Designing a minibinder against a Sphingobacterium nuclear transport factor 2 family protein

The target is a nuclear transport factor 2 family protein from Sphingobacterium, or possibly one domain of it. The site considered here is mostly helical, with a neighbouring strand and the N-terminal loop along its edges.

Target sequence: MTTMNYSIAIIQAIHTFVNAADTRNTFVLAAVMHDAYQNIQDGFFEQKGIFIFSKTRYIELIETKRFGGSPRTIKIESIDERGNIAIAKVILESELLHFSSNITLVNENSEWKILYNVPSIRKKS

The starting binder, 78 residues long: EIYYYFIYGDDPEEAKKKFKEAKELEKKGEAEVGSKYYPEKDDVYFPLIVVFPNGDGEYTVYTFNFRIPASELPELLK

This is the structural model for those sequences.
Amino acid sequence: MTTMNYSIAIIQAIHTFVNAADTRNTFVLAAVMHDAYQNIQDGFFEQKGIFIFSKTRYIELIETKRFGGSPRTIKIESIDERGNIAIAKVILESELLHFSSNITLVNENSEWKILYNVPSIRKKS
Amino acid sequence: EIYYYFIYGDDPEEAKKKFKEAKELEKKGEAEVGSKYYPEKDDVYFPLIVVFPNGDGEYTVYTFNFRIPASELPELLK
């Protein structure tokens, strides 16, 4: 019997979240996101400061092509799973950008969903 | 450490083949399979995840991201 240190459902939720954004599948994206989702980041394009985007706003940014649409590789560096809450450290890379994200997930009704995404984003030279 | 490989598909027959192959490996204890589907209007998004241990706490993960007509799902899950 193969054994993992991580719940496979958490890995699946993270991959679904990233892949749905990258392919602009906003129906699936909404389904894997918790209704109370917040995206918390330092900066928004050339503007400085803390930006907090709700689930609705994040999906709108994907729909209007302000965010997403670029393939990203995924590396999950760690998952800290404590009952029905998990915090993952995830490295994502597109052609132009490097993301170091903290992603919080919650399990409700036997379903893991993305609650928070806290990316640190930098341009690749 | 976890090593990741992405494979994309939209062919219901390929999805069925990969799911059967993955479940056979899981039955033999050679892999763990995660399969959760997300219903859409007329389609189903089916991210099949297959996890292989590499030894010494390392893993290789294959993710097969399929989108197939919802009418194909019962046959896929057989």

Every structure and binding verdict here comes from computation rather than measurement. Each design mutates the baseline, meaning the best binder so far, and is compared with it.

Design 1 makes Y4W, I49Y and N65T in the binder's first, third and fourth strands, and predicted binding is weaker. Two side chains become bulkier, but neither this design nor the starting binder has a reliable placement on the target, so contacts cannot explain the result.

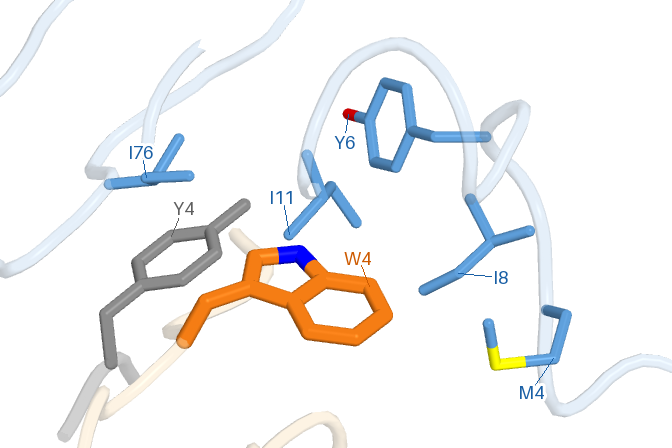
Y4W near target M4, Y6, I8, I11 and I76, with the old binder laid onto the new pose, the old side chain gray, the new one orange and target residues blue. Here and below, any dashes link polar atoms that lie close in one sampled model; only those that persist from model to model count as bonds in the text.

Design 2, with Y45I in the third strand and R67T in the fourth, is predicted to bind worse. It trades an aromatic ring and a positive charge for smaller, branched side chains, and its position on the target stays uncertain.

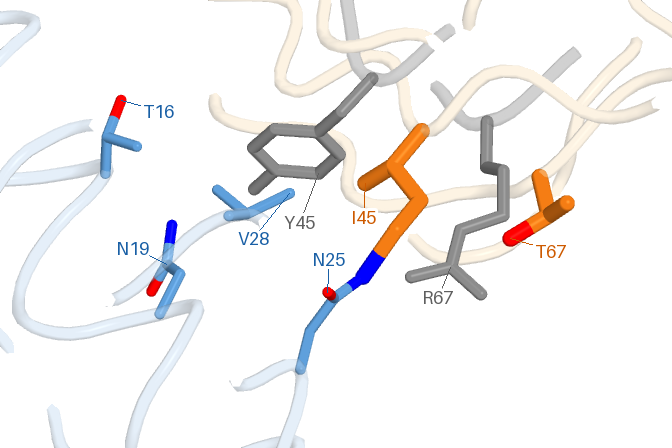
Y45I and R67T with target T16, N19, N25 and V28.

Design 3 combines G29Q in a loop with S35N and K36M in the second strand, which weakens predicted binding. A flexible glycine and a charge are lost, but there is no dependable interface in which to judge either.

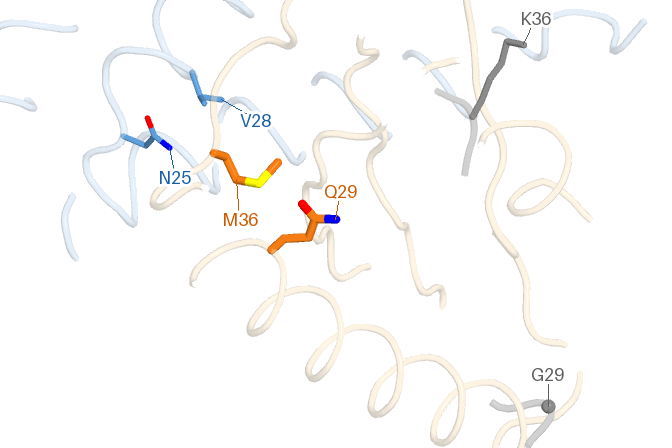
K36M and G29Q with target N25 and V28, the old binder overlaid on the new pose.

Design 4 carries K36R, I49L and R67E and is predicted to bind worse. The first two mutations are conservative and the third reverses a charge. With the docking unresolved, none can be singled out.

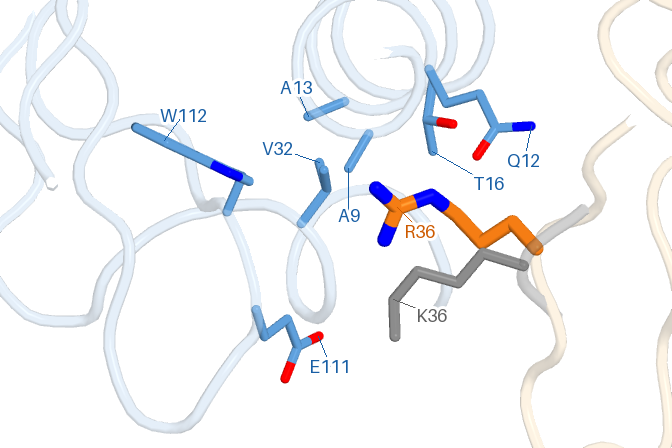
K36R with target Q12, T16, V32, E111 and W112.

Design 5 puts V33F in the second strand and V51T in the third, and predicted binding is weaker. One valine grows into a ring and the other gains polarity at similar size, without producing a trustworthy complex.

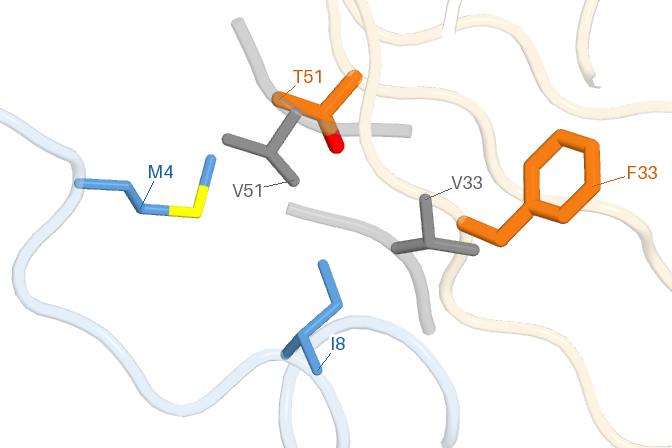
V51T and V33F with target M4 and I8.

For design 6, G29V and I49V, the prediction is weaker binding. Valine restricts the loop backbone and shortens the strand side chain, but how the binder meets the target remains unclear.

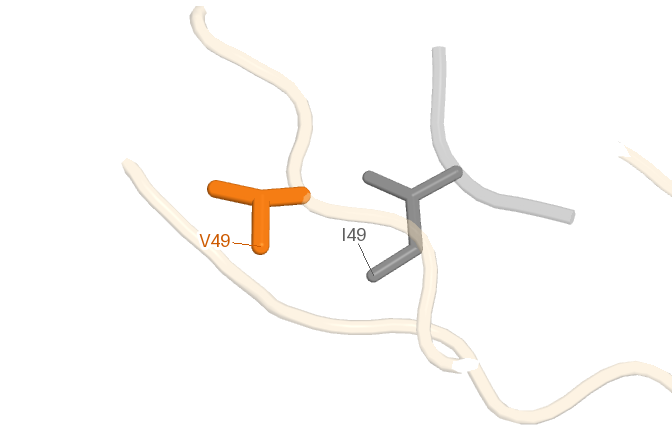
I49V with the old binder overlaid on the new pose and no target residue near enough to draw.

Design 7 pairs E32R in the second strand with P47K in the third and is predicted to bind worse. Both make the binder more positive, and no convincing binding mode emerges.

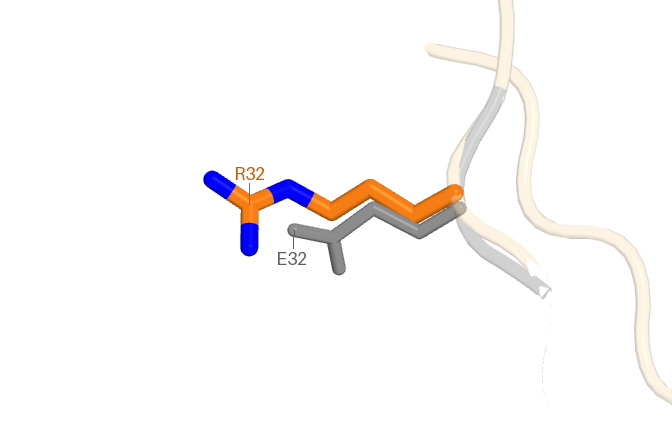
E32R with the old binder superposed on the new pose and no target residue within drawing range.

Design 8 makes E32W and V51D, and predicted binding weakens. Aspartate is generally a poor strand residue and could be a liability here, though the placement is too uncertain to show it.

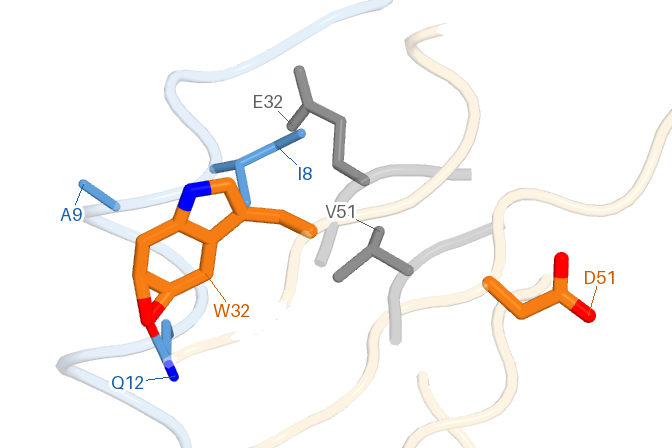
E32W and V51D with target I8, A9 and Q12, the old binder overlaid on the new pose.

Design 9, with V51G and the fourth-strand mutation T63Q, is predicted to bind worse. Glycine removes a hydrophobic side chain and may loosen the strand, but no reliable contacts are available to check this.

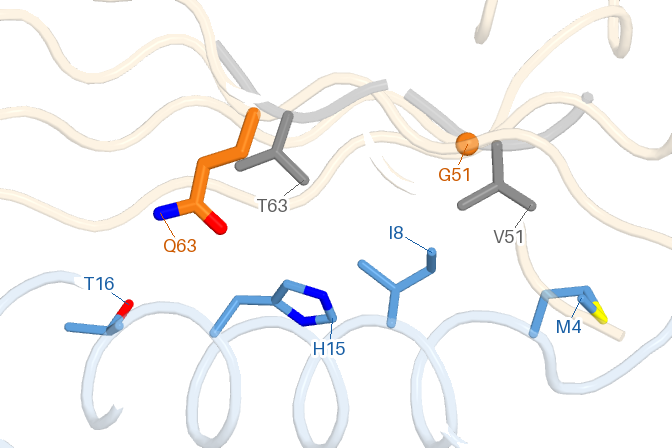
T63Q and V51G with target M4, I8, H15 and T16.

Design 10 joins F6L in the first strand to G29I, giving weaker predicted binding. An aromatic ring goes and the loop gains bulk, while the binder still lacks a settled site.

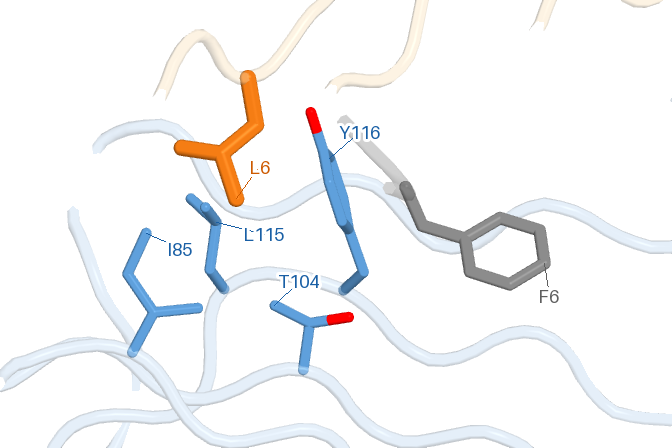
F6L with target I85, T104, L115 and Y116, the old binder superposed on the new pose.

Design 11 has A31N in a loop and Y38S in the second strand, and it is predicted to bind worse. Both introduce small polar side chains, and the docking is again too doubtful to interpret. The starting binder remains the baseline.

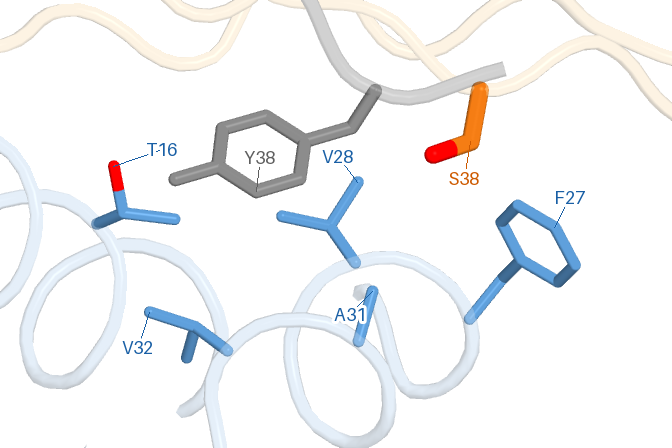
Y38S with target T16, F27, V28, A31 and V32.

Design 12 makes I2R, P47M and V61A, and predicted binding is far stronger. The binder now takes a well-defined position. R2, in its N-terminal loop, lies against target K75 and hydrogen bonds to the backbone of target I76. M47, in the third strand, makes a backbone hydrogen bond to target Q12, while A61, in the fourth, only grazes target H15. Proline lacks a backbone NH and disrupts strands, so replacing it may help the sheet present a regular surface to the helix. The mutations arrive together, however, so the gain cannot be assigned to one. All three enter the baseline.

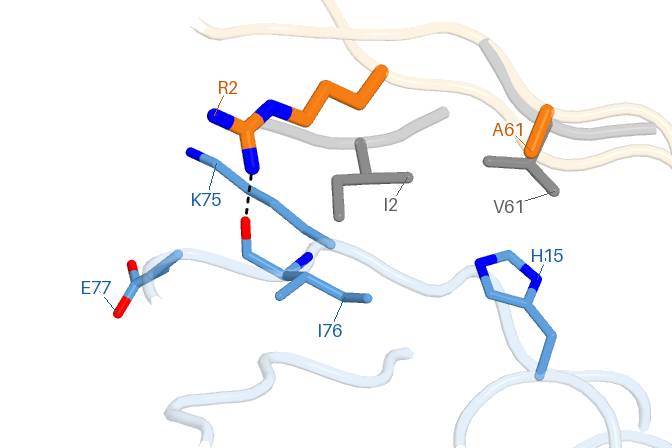
I2R and V61A with target H15, K75, I76 and E77, the old binder overlaid on the new pose.

Design 13 adds Y4A and E32R and is predicted to bind better. Binder Y4 rests against target H15, I74 and K75, whereas alanine keeps only I74. Binder E32 simply leans on target M4, whereas arginine contacts M4 and I8 and hydrogen bonds to the backbone of M4 and Y6. Arginine can donate to the exposed carbonyls of a loop, which glutamate cannot. Elsewhere, binder F6 moves from target T23 onto H15 and I74, perhaps using the room the tyrosine leaves, and binder Y8 gains a hydrogen bond to target N19. Binder G34 loses its backbone hydrogen bond to target Q12, and binder I49 leaves target H15.

Either mutation could drive the gain. E32R also appears in design 7, so any benefit seems to depend on the surrounding sequence. Both mutations are carried forward.

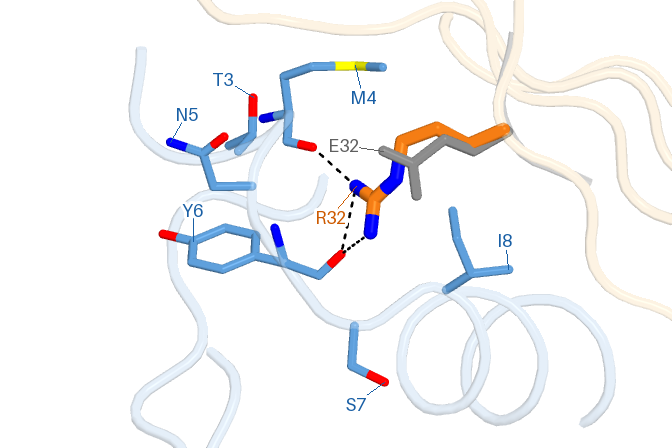
E32R with target T3, M4, N5, Y6, S7 and I8.

With Y3I and E58Q, design 14 has weaker predicted binding. Binder Y3, in the N-terminal loop, sits against target K75, but isoleucine only brushes target I74. Binder E58, in the fourth strand, forms a salt bridge with the same lysine, while neutral glutamine holds no lasting contact. Binder A4 and F6 also lose target I74 and H15, respectively. New contacts, including binder R2 against target K75, evidently do not compensate. Taking both the ring and the countercharge away from that lysine is a plausible cause. The baseline stands.

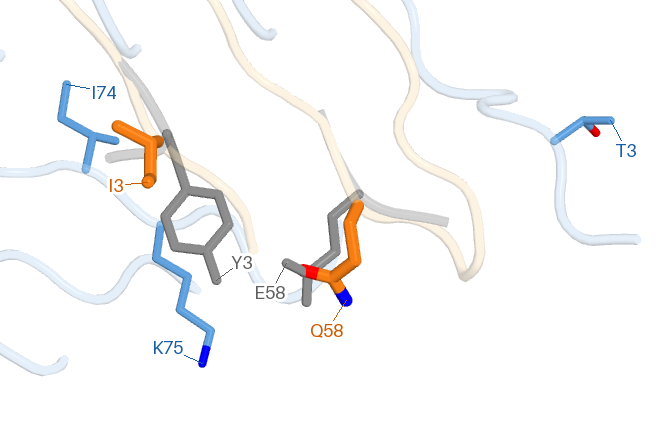
Y3I and E58Q with target T3, I74 and K75.

Design 15 combines the reversion A4Y with V51I and is predicted to bind worse. Where alanine touches only target I74, tyrosine also reaches H15 and N19 and hydrogen bonds to N19. But binder F6 shifts from target H15 and I74 back to T23, and binder Y3 loses target K75. At binder position 51, isoleucine keeps target I8 and exchanges M4 for I11. The movement of F6 mirrors design 13 and suggests that a large residue at position 4 gains contacts at its neighbours' expense, although V51I may share the blame. Neither mutation is kept.

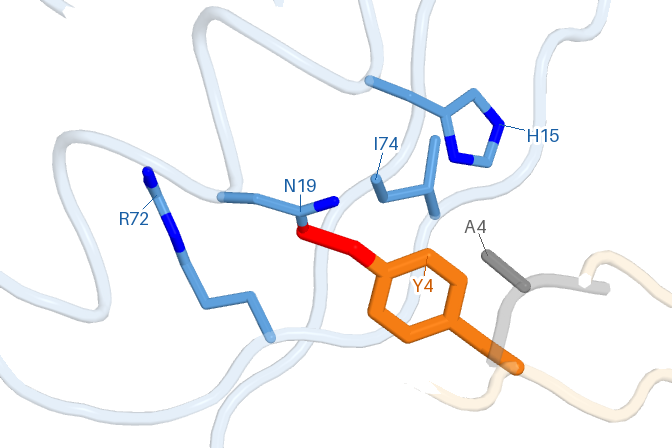
A4Y with target H15, N19, R72 and I74.

Design 16 makes D56N and T63S, and predicted binding is stronger. Binder position 56, in a loop, has no persistent target contact as either residue, and position 63 only skims target H15 before and after. Binder Y59 gains packing against target M4. The contacts at the mutated positions do not explain the improvement, which may be an indirect effect of removing a charge or a methyl group. Both mutations join the baseline.

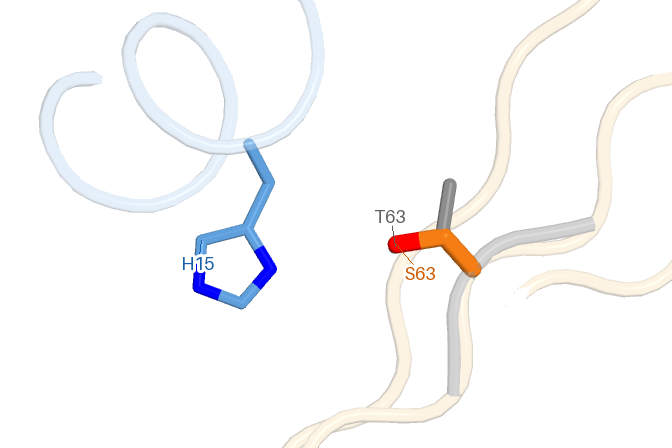
T63S with target H15.

Design 17 carries S35L and E58Q and is predicted to bind far worse. Binder S35 makes a backbone hydrogen bond to target Q12, a residue that leucine hardly reaches. Binder position 58 gives up its salt bridge with target K75 for a backbone hydrogen bond to target Y6. Binder F6 leaves target H15, and the hydrogen bonds from binder Y8 to target N19 and from binder R32 to the target M4 backbone disappear. New packing appears on target T16, I11 and Y6, which suggests that the sheet shifts into a less favorable position. Both designs containing E58Q lose ground, but neither tests it alone. These mutations are dropped.

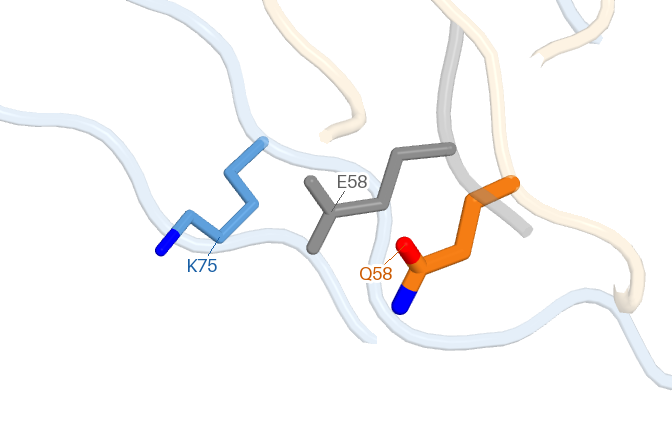
E58Q with target K75.

The best binder overall is design 16, which carries I2R, Y4A, E32R, P47M, D56N, V61A and T63S. Its interface is modelled with confidence, and it is predicted to bind far better than the starting binder.

Final sequence: ERYAYFIYGDDPEEAKKKFKEAKELEKKGEARVGSKYYPEKDDVYFMLIVVFPNGNGEYTAYSFNFRIPASELPELLK

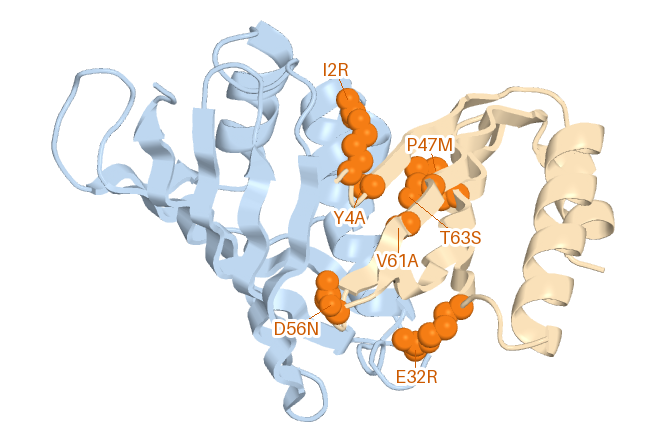
The whole final complex, with the target pale blue, the binder pale orange and side chains that differ from the start shown as orange spheres.

The predictions favor a binder that lays its strands across the target helix bearing I8, Q12, H15 and N19. In the centre, binder S35 and M47 make backbone hydrogen bonds to target Q12, and binder Y8 and N65 offer polar groups to target N19. Aromatic and aliphatic side chains supply the packing: binder F6 on target H15, N19 and I74, binder I49 on target Q12 and H15, and binder V51 on target M4 and I8. Binder Y59 spans target M4, I11, H15 and I76 and hydrogen bonds to the histidine.

Around that centre, the predictions favor arginine at binder position 32 to engage the backbone of the target's N-terminal loop, a small residue at position 4 beside target I74, and an aromatic at 3 with an acid at 58 for target K75. Binder Y38 and Y45 cover the hydrophobic patch around target F27, V28 and A31, and binder K36 pairs with target E111, though these positions are untested in a well-placed binder. R2 is retained but is not among the final contacts.

The predictions argue against bulk at binder position 4, proline at 47, leucine at 35, and stripping target K75 of its partners. Each of these preferences is inferred from mutations made in combination.